# Side-chain changes in an antibody Fv against an archaeal OB-fold protein

The site on this Methanococcus maripaludis protein, a nucleic acid binding OB-fold of the tRNA/helicase type, posed a mixed chemical problem. Exposed isoleucine, proline and phenylalanine side chains lay among lysines and glutamates, so a binder had to cover nonpolar surface while accommodating charges of both signs.

Target sequence: MYNLQKIGEIDQSLIENKIAIIGTVIGLENDENYDKLEIEDASGKIIISKDKSVKLTTGSRILAFGTLKITPKGLIIFSEAIVDISESSPKLLGKFMEKIKNYEI

Starting Fv: VH: EVQLVESGGGLVQPGGSLRLSCAASGFTADIAFMHWVRQAPGKGLEWVAYINLDSGSTSYADSVKGRFTISADTSKNTAYLQMNSLRAEDTAVYYCARFDVNFNNPLNLDNVILSYYWGQGTLVTVSS VL: DIQMTQSPSSLSASVGDRVTITCRASQSIYDMLAWYQQKPGKAPKLLIYSASYLQSGVPSRFSGSRSGTDFTLTISSLQPEDFATYYCQQEFGATKTFGQGTKVEIK

Structure prediction before any mutation:
Amino acid sequence: MYNLQKIGEIDQSLIENKIAIIGTVIGLENDENYDKLEIEDASGKIIISKDKSVKLTTGSRILAFGTLKITPKGLIIFSEAIVDISESSPKLLGKFMEKIKNYEI
Amino acid sequence: EVQLVESGGGLVQPGGSLRLSCAASGFTADIAFMHWVRQAPGKGLEWVAYINLDSGSTSYADSVKGRFTISADTSKNTAYLQMNSLRAEDTAVYYCARFDVNFNNPLNLDNVILSYYWGQGTLVTVSS
Amino acid sequence: DIQMTQSPSSLSASVGDRVTITCRASQSIYDMLAWYQQKPGKAPKLLIYSASYLQSGVPSRFSGSRSGTDFTLTISSLQPEDFATYYCQQEFGATKTFGQGTKVEIK
């Protein structure tokens, strides 16, 4: 069960919790093990992992579901699903996300 | 210097209850998790539960869910495993383990030291 | 729960041999895997965390690697003190399941 979070509200108290975020890809690093994305919303930035099969570019808008973990490189959301919402209506998605902030996903 | 000491093991009948303790000393960590891991005689390791000492968040293996409760008293630096409705298959050496997180800079979470510690175990025998 | 299938269940090897032990996860766990060594009557000892990070004080002959959901522990030159049982543990899921173990016997 995933809880939608503003990125700036994510801290160490949420380690091991299932999290959902919405944000814009502002950085992408390809790696041998798994790719990393830097995701930004109005409240902050965070690193998420993605599976190599998921194709995203800088500027993509995403809805990501994952688990917050602590690693030697810091706090990372290890994604379990990523939805590219770049072509979704921002108004309708914004209204939808307003409604679900009060519910667990 | 740093120590984890389990206690509270013993012989108990099926359906009975037992409370294990894991006393921690000498630790300093920004975040800490306490785990219980068990090993039945001649068998492999089985993870049982954890508690996040900072948030109180817990998780349990399916085999113990609803019967066992992990808890902690941070003022005593002690974690507990309350075991109820014990079964013969719960017979095992029970280890406590501690996972510590330290940040080099509390304002920069990119540089993290992770440390793992284990106690020596306490035997629980569930037998008629 | 995420299942960890560990192989082989046992092996015999000579001092100096290169030994590999494999774990396969039933789903993606990224790098969230640890390797442990356990000698009879002792608590487990961490060797590798996050798939490939060597724990402080562990000899450099131990290494870990990942390819997708397959994880490998390698002992580059087996020593007499490496007689033990080895376990993998996944740390990605809500439950932190172990593999079944691999007993390494020195010839």
């Amino acid at each position: 069960m995933y809880n939608l979070q503003k990125i700036g509200e994510i801290d160490q108290s949420l380690i091991e919790n299932k999290i959902a975020i919405i944000g814009t890809v502002i950085g992408l690093e390809n790696d041998e093990n798994y790719d990393k994305l830097e995701i930004e919303d109005a409240s902050g930035k965070i690193i998420i992992s993605k599976d190599k099969s998921v194709k995203l570019t800088t500027g993509s808008r995403i809805l990501a579901f994952g688990t917050l973990k602590i690693t030697p490189k810091g706090l990372i959301i290890f994604s379990e699903a990523i939805v590219d919402i770049s072509e979704s209506s921002p108004k309708l998605l914004g209204k939808f996300m307003e409604k679900i902030k009060n519910y667990e996903i | 210097e740093v120590q984890l000491v389990e206690s509270g093991g013993g012989l108990v009948q099926p359906g009975g209850s037992l409370r294990l303790s894991c006393a921690a000393s000498g630790f300093t960590a920004d975040i800490a998790f306490m785990h219980w891991v068990r090993q039945a005689p001649g068998k492999g390791l089985e993870w049982v539960a954890y508690i996040n000492l900072d948030s109180g968040s817990t998780s349990y293996a399916d085999s113990v869910k609803g019967r066992f409760t992990i808890s902690a008293d941070t003022s005593k630096n002690t974690a507990y495993l309350q075991m109820n409705s014990l079964r013969a298959e719960d017979t095992a050496v029970y280890y406590c383990a501690r996972f510590d997180v330290n940040f080099n800079n509390p304002l920069n979470l990119d540089n993290v030291i992770l440390s793992y510690y284990w106690g020596q175990g306490t035997l629980v025998t569930v037998s008629s | 729960d995420i299942q960890m299938t560990q192989s082989p269940s046992s092996l015999s090897a000579s001092v100096g041999d290169r030994v590999t032990i494999t774990c396969r996860a039933s789903q993606s766990i990224y790098d969230m895997l640890a390797w442990y060594q356990q000698k009879p009557g002792k608590a487990p000892k961490l060797l590798i965390y996050s798939a490939s990070y060597l724990q402080s004080g562990v000899p450099s002959r131990f290494s870990g690697s990942r390819s997708g959901t397959d994880f490998t522990l390698t002992i580059s030159s087996l020593q007499p003190e490496d007689f033990a049982t080895y376990y993998c543990q996944q740390e990605f899921g809500a439950t932190k399941t172990f593999g079944q173990g691999t007993k390494v016997e020195i010839k």

Every structure and outcome came from computation, not from an assay. Residues were numbered sequentially along each chain.

Initially, the heavy chain covered target Q12, I15, E16 and I70 through P72. The light chain shared target P72 and extended across K69, F78, S49 and Y34. Each variant was compared with its parent, the best design up to that point.

## Heavy-chain I31->L and Y50->R

Heavy-chain I31 in CDR-H1 rested against target Q12, and Y50 in CDR-H2 against target E16. Under these mutations, predicted affinity moved downward, and the parent was kept.

Heavy-chain L31 only grazed target Q12 and I15. Heavy-chain R50 met target E16 without forming a salt bridge, while heavy-chain F33 lost that glutamate. Looser packing, from either mutation, was a plausible cause.

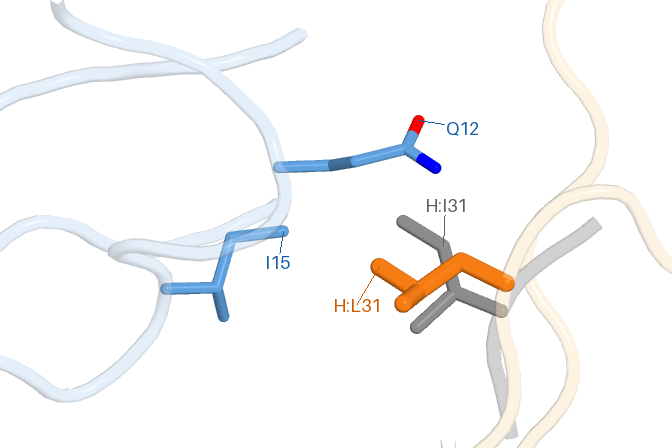
Heavy-chain I31->L, with the old side chain gray, the new one orange, and target Q12 and I15 blue. Here and below, any dashes link polar atoms that lie close in one sampled model; only those that persist from model to model count as bonds in the text.

## Light-chain M32->E and F92->Y

Light-chain M32 in CDR-L1 contacted target K69 and F78. F92 in CDR-L3 also lay against F78 and made a backbone hydrogen bond to K69. In short, better binding was predicted, and both mutations were carried forward.

Light-chain E32 retained only target F78, whereas light-chain Y92 added packing on target K69 and E80 and a hydrogen bond to E80. A hydroxyl suits a neighbouring carboxylate, although neither mutation was tested alone.

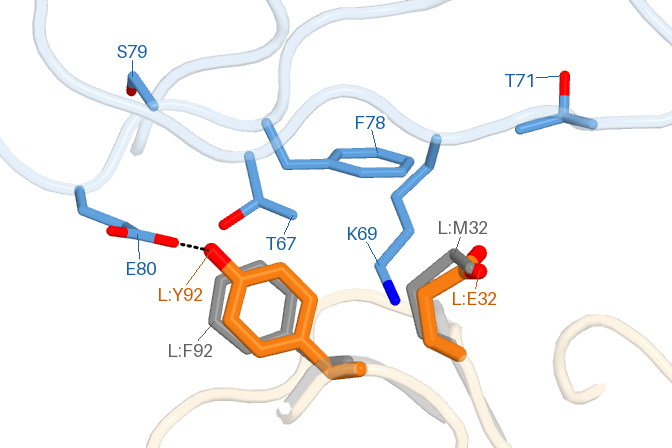
Light-chain F92->Y and M32->E beside target K69, F78 and E80.

## Heavy-chain L109->I and light-chain Y49->H

Heavy-chain L109 in CDR-H3 brushed target K73, G74 and L75, and light-chain framework Y49 lay against target P72. In the model, this variant performed on par with the parent and was set aside.

Heavy-chain I109 settled onto target L75, while light-chain H49 hardly reached P72. The gain and loss may have cancelled.

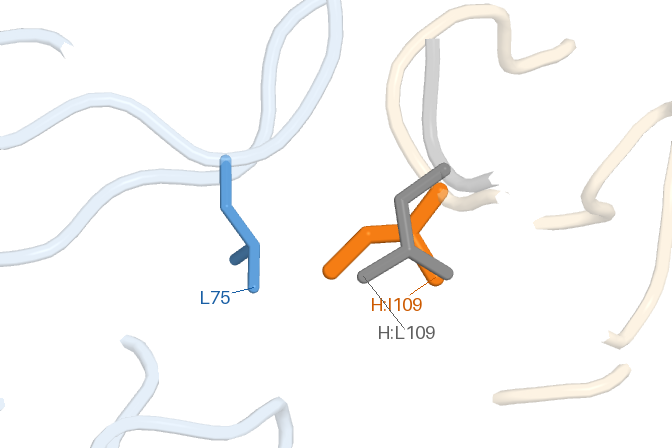
Heavy-chain L109->I beside target L75.

## Heavy-chain N111->D

Heavy-chain N111 in CDR-H3 made only glancing contact with target P72. Following the mutation, predicted binding was essentially unaltered, and the parent stayed.

The aspartate found no stable partner. The backbone hydrogen bond between heavy-chain V112 and target P72 was among the contacts lost, suggesting that it was dispensable or compensated.

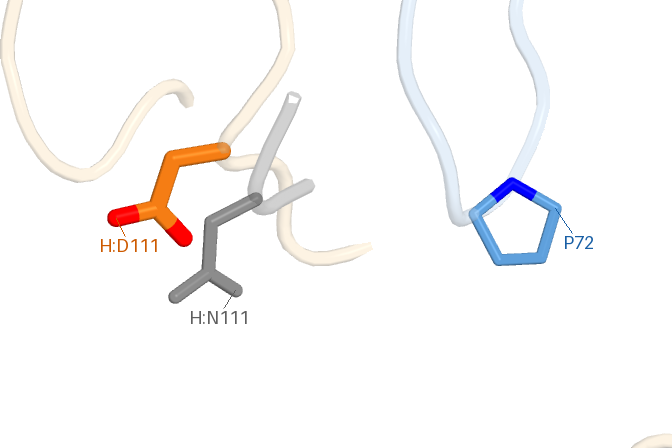
Heavy-chain N111->D near target P72.

## Heavy-chain I31->V and N104->L, light-chain Y92->F

Heavy-chain I31 touched target Q12, N104 in CDR-H3 had no lasting contact, and light-chain Y92 engaged target K69, F78 and E80. The combination appeared neutral for computed binding and was not adopted.

Light-chain F92 gave up the E80 hydrogen bond and K69 packing. Possibly in compensation, heavy-chain V31 added target I15, and light-chain R66 gained a hydrogen bond to target N33.

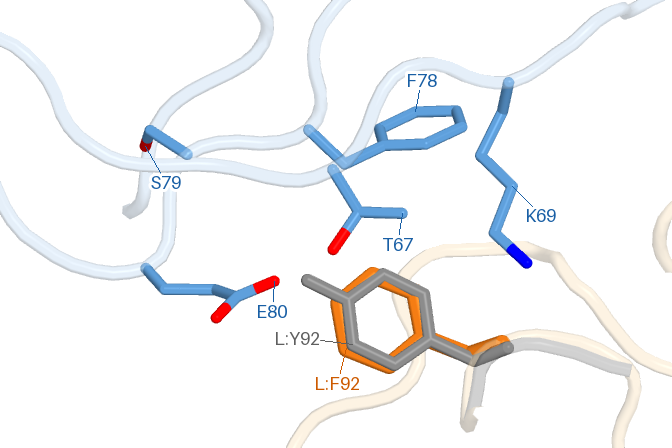
Light-chain Y92->F beside target K69, F78 and E80.

## Heavy-chain N52->Y, D54->A and V112->L

In CDR-H2, N52 grazed target I15 and D54 had no stable contact. V112 in CDR-H3 lay on target I70 and P72, hydrogen-bonding to the proline backbone. Under these mutations, predicted affinity moved upward, and all three entered the parent.

Heavy-chain Y52 covered target I15 and hydrogen-bonded to the Q12 backbone, while heavy-chain L112 extended to target G74. The larger side chains probably filled the interface better, despite lost contacts such as heavy-chain F103 with target I70. Individual contributions were not separated.

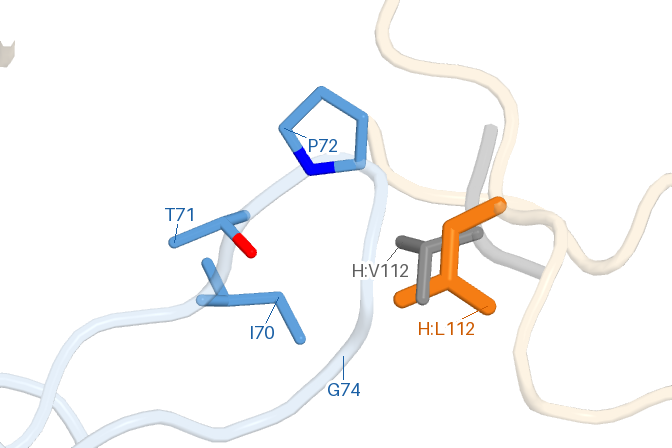
Heavy-chain V112->L beside target I70, T71, P72 and G74.

## Heavy-chain D110->Q and light-chain Y92->F

Heavy-chain D110 in CDR-H3 skimmed target P72 and K73, and light-chain Y92 hydrogen-bonded to target E80. In brief, worse binding was predicted, and the parent was retained.

Heavy-chain Q110 remained just as peripheral, whereas light-chain F92 lost the E80 bond and K69 packing. The missing hydroxyl was the more visible explanation, though an earlier combination had tolerated its removal.

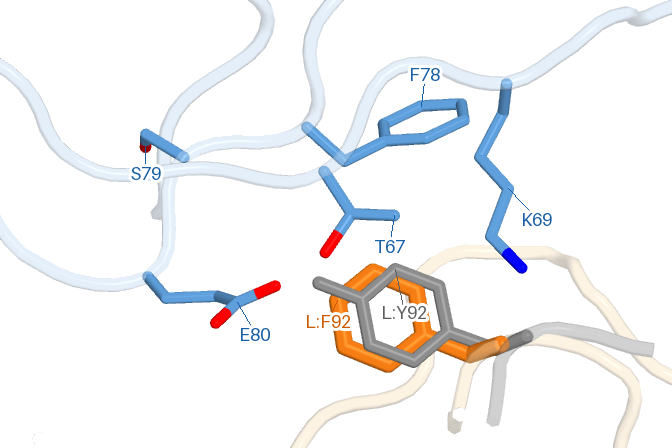
Light-chain Y92->F with target K69, F78 and E80.

## Heavy-chain I31->V and S55->D, light-chain Y92->F

Heavy-chain I31 now contacted target Q12, I15 and I70, and S55 in CDR-H2 brushed target S13. Light-chain Y92 held target E80. This variant performed far worse than the parent in the prediction and was discarded.

Heavy-chain V31 kept only target Q12, and heavy-chain D55 grazed target S13 and N17. Hydrogen bonds from light-chain 92 to target E80 and from heavy-chain L112 to target P72 disappeared. The losses probably accumulated, with valine now removing packing where it had earlier added some.

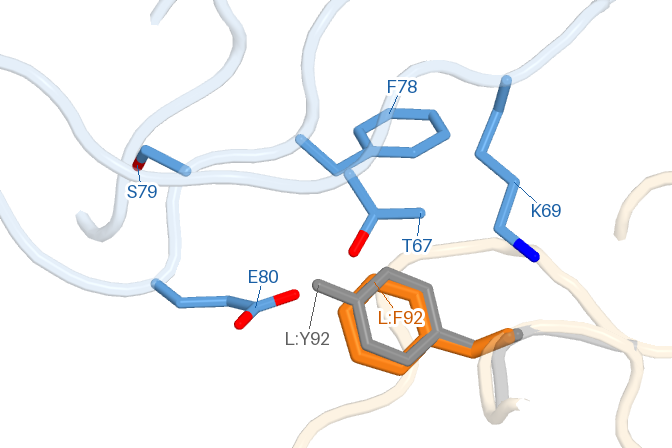
Light-chain Y92->F near target K69, F78, S79 and E80.

## Heavy-chain Y52->N and light-chain Y92->F

Heavy-chain Y52 engaged target Q12 and I15, and light-chain Y92 engaged target K69, F78 and E80. Following the double reversion, modelled binding was greatly reduced, so both tyrosines stayed.

The hydrogen bonds to Q12 and E80 vanished, and heavy-chain N52 scarcely reached I15. Because light-chain F92 had also appeared in variants with smaller or no losses, the result suggested a substantial role for heavy-chain Y52.

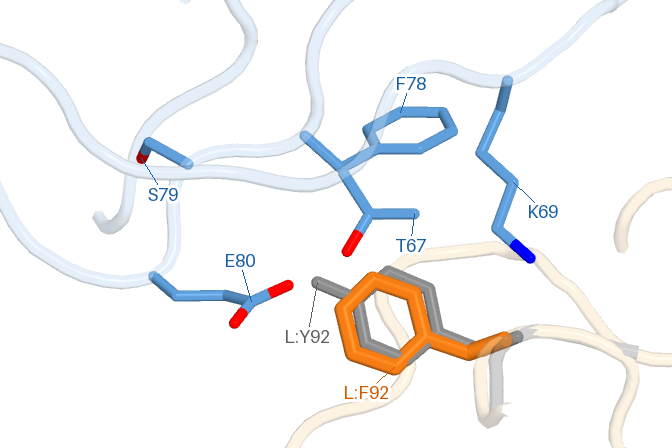
Light-chain Y92->F alongside target T67, K69, F78 and E80.

## Heavy-chain L112->Q

Heavy-chain L112 covered target I70, P72 and G74. This mutation appeared to be a non-event for predicted binding, and leucine was kept.

Glutamine preserved those contacts and the backbone bond to P72, and added target T71. Reach may have mattered more here than strict hydrophobicity.

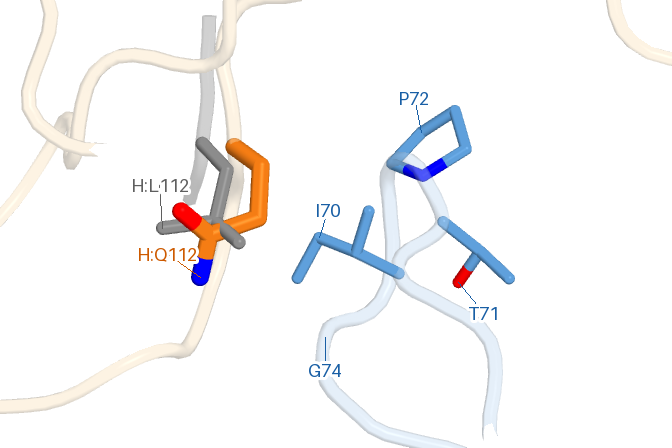
Heavy-chain L112->Q beside target I70, T71, P72 and G74.

## Heavy-chain N102->K and light-chain Y53->D

Heavy-chain N102 in CDR-H3 had no persistent contact, while light-chain Y53 in CDR-L2 rested on target P72. Under these mutations, computed affinity did not move appreciably, and the parent stood.

Neither new residue engaged the target, and light-chain Y49 also left P72. Light-chain Y92 gained a hydrogen bond to the target F78 backbone, so the aromatic contacts with P72 seemed either minor or replaceable.

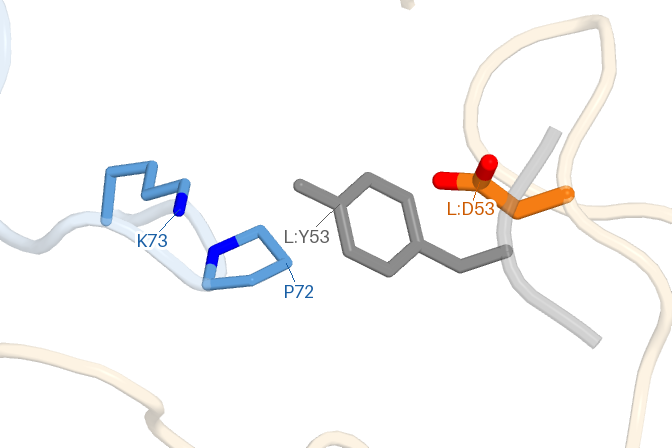
Light-chain Y53->D near target P72 and K73.

## Heavy-chain D110->L, light-chain Y53->F and Y92->F

Heavy-chain D110 skirted target P72 and K73, light-chain Y53 touched P72, and light-chain Y92 bonded to target E80. The prediction, in short, was worse binding, and nothing was carried forward.

Heavy-chain L110 only brushed target K73 and G74, light-chain F53 left P72, and the E80 bond was lost. Added hydrophobicity apparently bought no packing to offset these losses.

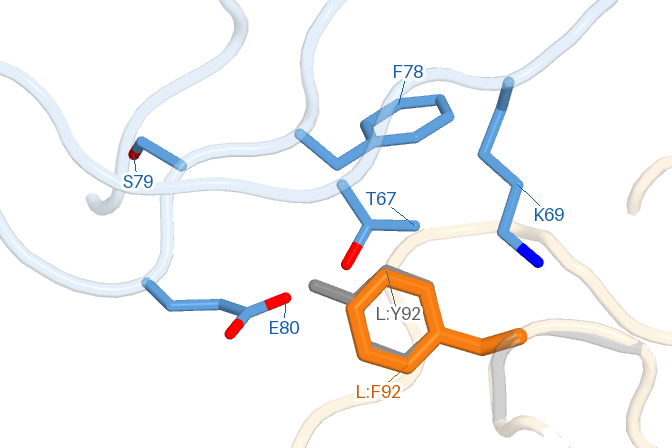
Light-chain Y92->F next to target K69, F78 and E80.

## Heavy-chain L112->V and light-chain E32->K

Heavy-chain L112 spanned target I70, P72 and G74, and light-chain E32 lay against target F78. The variant was predicted to perform worse than the parent and was dropped.

Heavy-chain V112 lost I70 and G74. Light-chain K32 still touched F78 but presumably brought positive charge near target K69. Shorter reach, repulsion or both could have been responsible.

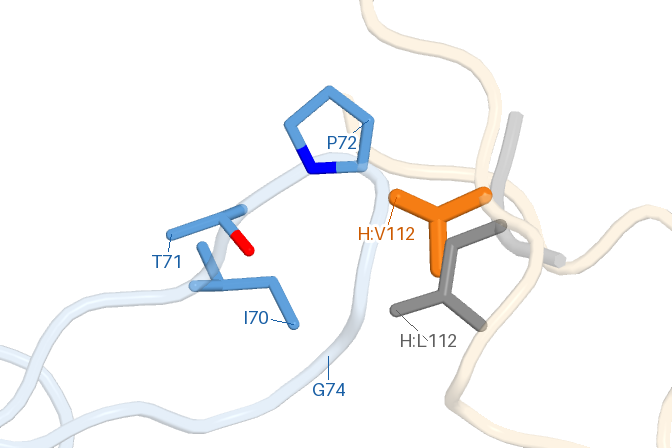
Heavy-chain L112->V beside target I70, T71, P72 and G74.

## Heavy-chain F103->Q

Heavy-chain F103 in CDR-H3 had originally touched target Q12 and I70 but had no stable contact in this parent. Following the mutation, predicted binding was enhanced, and the variant became the parent.

Glutamine made no stable contact either, although heavy-chain Y52 gained packing on target S13. The contacts did not clearly explain the gain; a polar residue may simply have suited this loop position better.

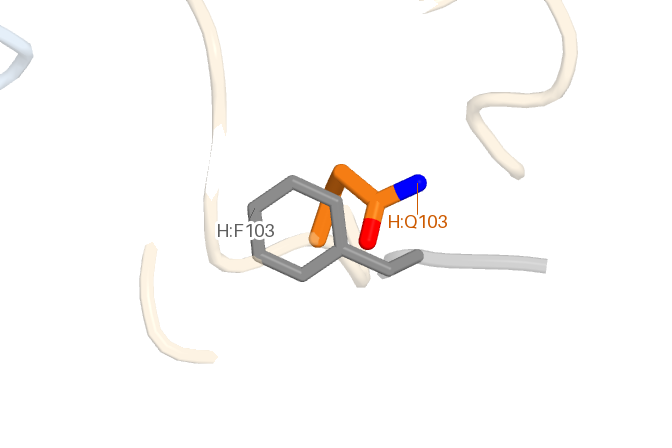
Heavy-chain F103->Q, with no target residue close enough to be drawn.

## Light-chain Y53->I and Y92->R

Light-chain Y53 contacted target P72, and light-chain Y92 lay across target K69, F78 and E80. The pair amounted to a loss for modelled binding and was rejected.

Light-chain I53 barely reached P72. Light-chain R92 formed a salt bridge with E80, and light-chain E32 formed one with K69, but the arginine did not pack against K69 or F78. Charge pairing apparently could not replace the aromatic packing lost at the two positions.

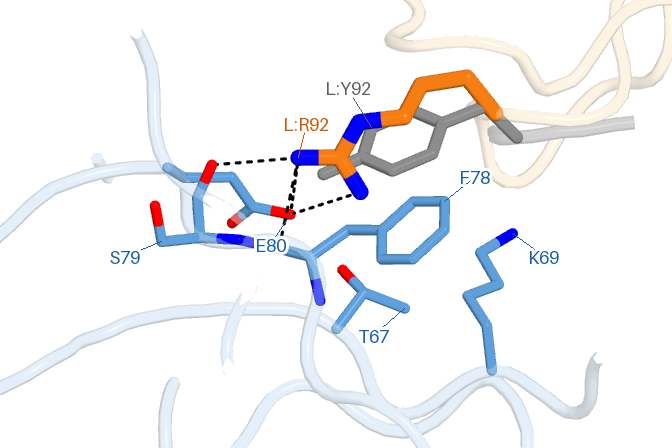
Light-chain Y92->R beside target K69, F78 and E80.

## Light-chain Y30->Q

Light-chain Y30 in CDR-L1 nestled among target Y34, S49, K50 and F78, hydrogen-bonding to S49 and S79. Under this mutation, predicted affinity moved downward, and tyrosine was retained.

Glutamine held target S49 and F78 but lost Y34, K50 and S79, and light-chain Y92 disengaged from target E80. New light-chain contacts with target D51 did not make up the difference. The tyrosine probably anchored this side of the interface.

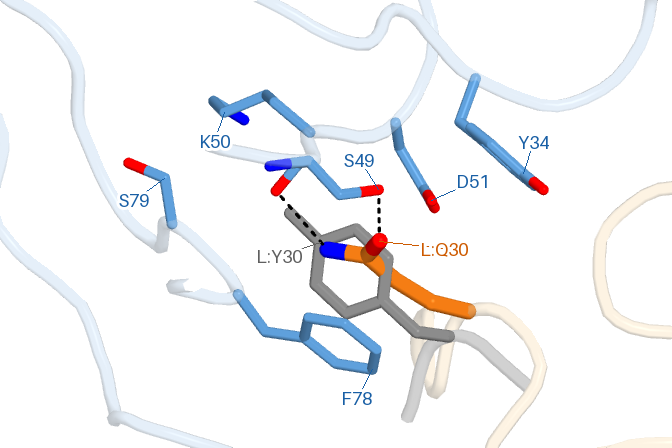
Light-chain Y30->Q among target Y34, S49, K50, D51, F78 and S79.

## Heavy-chain N111->D in the updated parent

Heavy-chain N111 still only grazed target P72. In brief, no real change in binding was predicted, and asparagine stayed.

This time the aspartate formed a salt bridge with target K73. Exposed ion pairs often yield little because water already solvates both charges, which may have applied here.

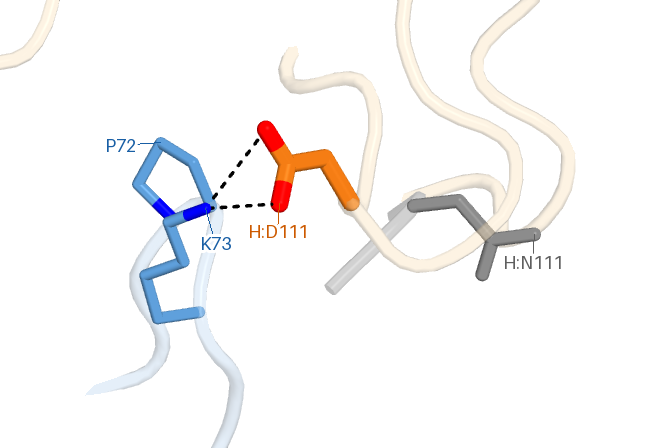
Heavy-chain N111->D beside target P72 and K73.

## Heavy-chain L109->D

Heavy-chain L109 had no consistent target contact in this parent. The variant performed on par with the parent in the model and was not adopted.

Aspartate likewise stayed clear of the target, consistent with a tolerant position at the rim.

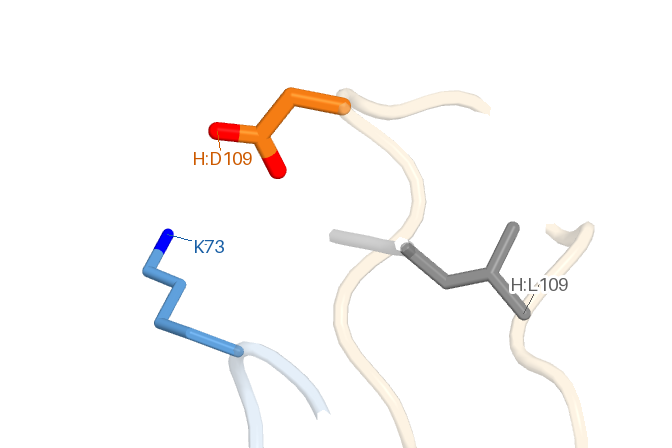
Heavy-chain L109->D near target K73, with the old binder laid onto the new pose.

## The resulting design and what the predictions favored

The best design was the heavy-chain F103->Q variant, which also carried heavy-chain N52->Y, D54->A and V112->L and light-chain M32->E and F92->Y. It was predicted to bind far better than the starting Fv, with a confidently modelled interface.

Final Fv: VH: EVQLVESGGGLVQPGGSLRLSCAASGFTADIAFMHWVRQAPGKGLEWVAYIYLASGSTSYADSVKGRFTISADTSKNTAYLQMNSLRAEDTAVYYCARFDVNQNNPLNLDNLILSYYWGQGTLVTVSS VL: DIQMTQSPSSLSASVGDRVTITCRASQSIYDELAWYQQKPGKAPKLLIYSASYLQSGVPSRFSGSRSGTDFTLTISSLQPEDFATYYCQQEYGATKTFGQGTKVEIK

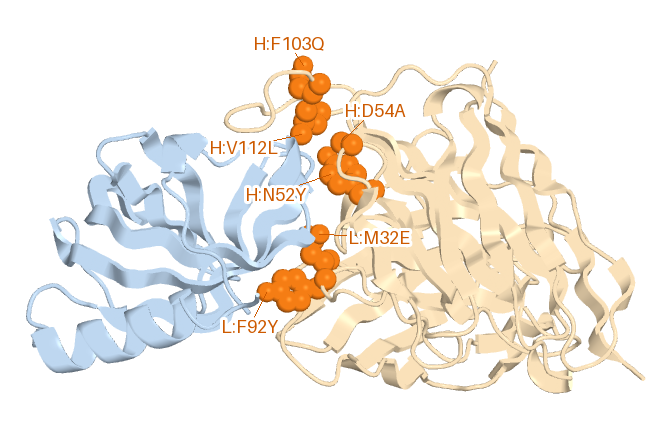
The whole final complex, with the target pale blue, the binder pale orange, and side chains that differ from the start as orange spheres.

The predictions favored tyrosines that combined packing with hydrogen bonding. Light-chain Y30 served target Y34, S49, F78 and S79, light-chain Y92 served target K69, F78 and E80, and heavy-chain Y52 served target Q12 and I15. Only light-chain Y30 was tested alone, so support for the other two came from combined mutations.

Around target I15, I70 and P72, the modelled interface rested on nonpolar heavy-chain I31, F33, F99, V101 and L114, although only I31 was varied. Heavy-chain 112 appeared to need the reach of leucine or glutamine. Glutamine was preferred to phenylalanine at heavy-chain 103 once that position no longer touched the target, and glutamate was compatible with light-chain 32.

The predictions argued against replacing the three tyrosines, and against pairing a shorter heavy-chain 112 with lysine at light-chain 32. Adding negative charge at heavy-chain 109 or 111 brought no expected benefit, and variants that gained salt bridges while giving up aromatic packing fared worse.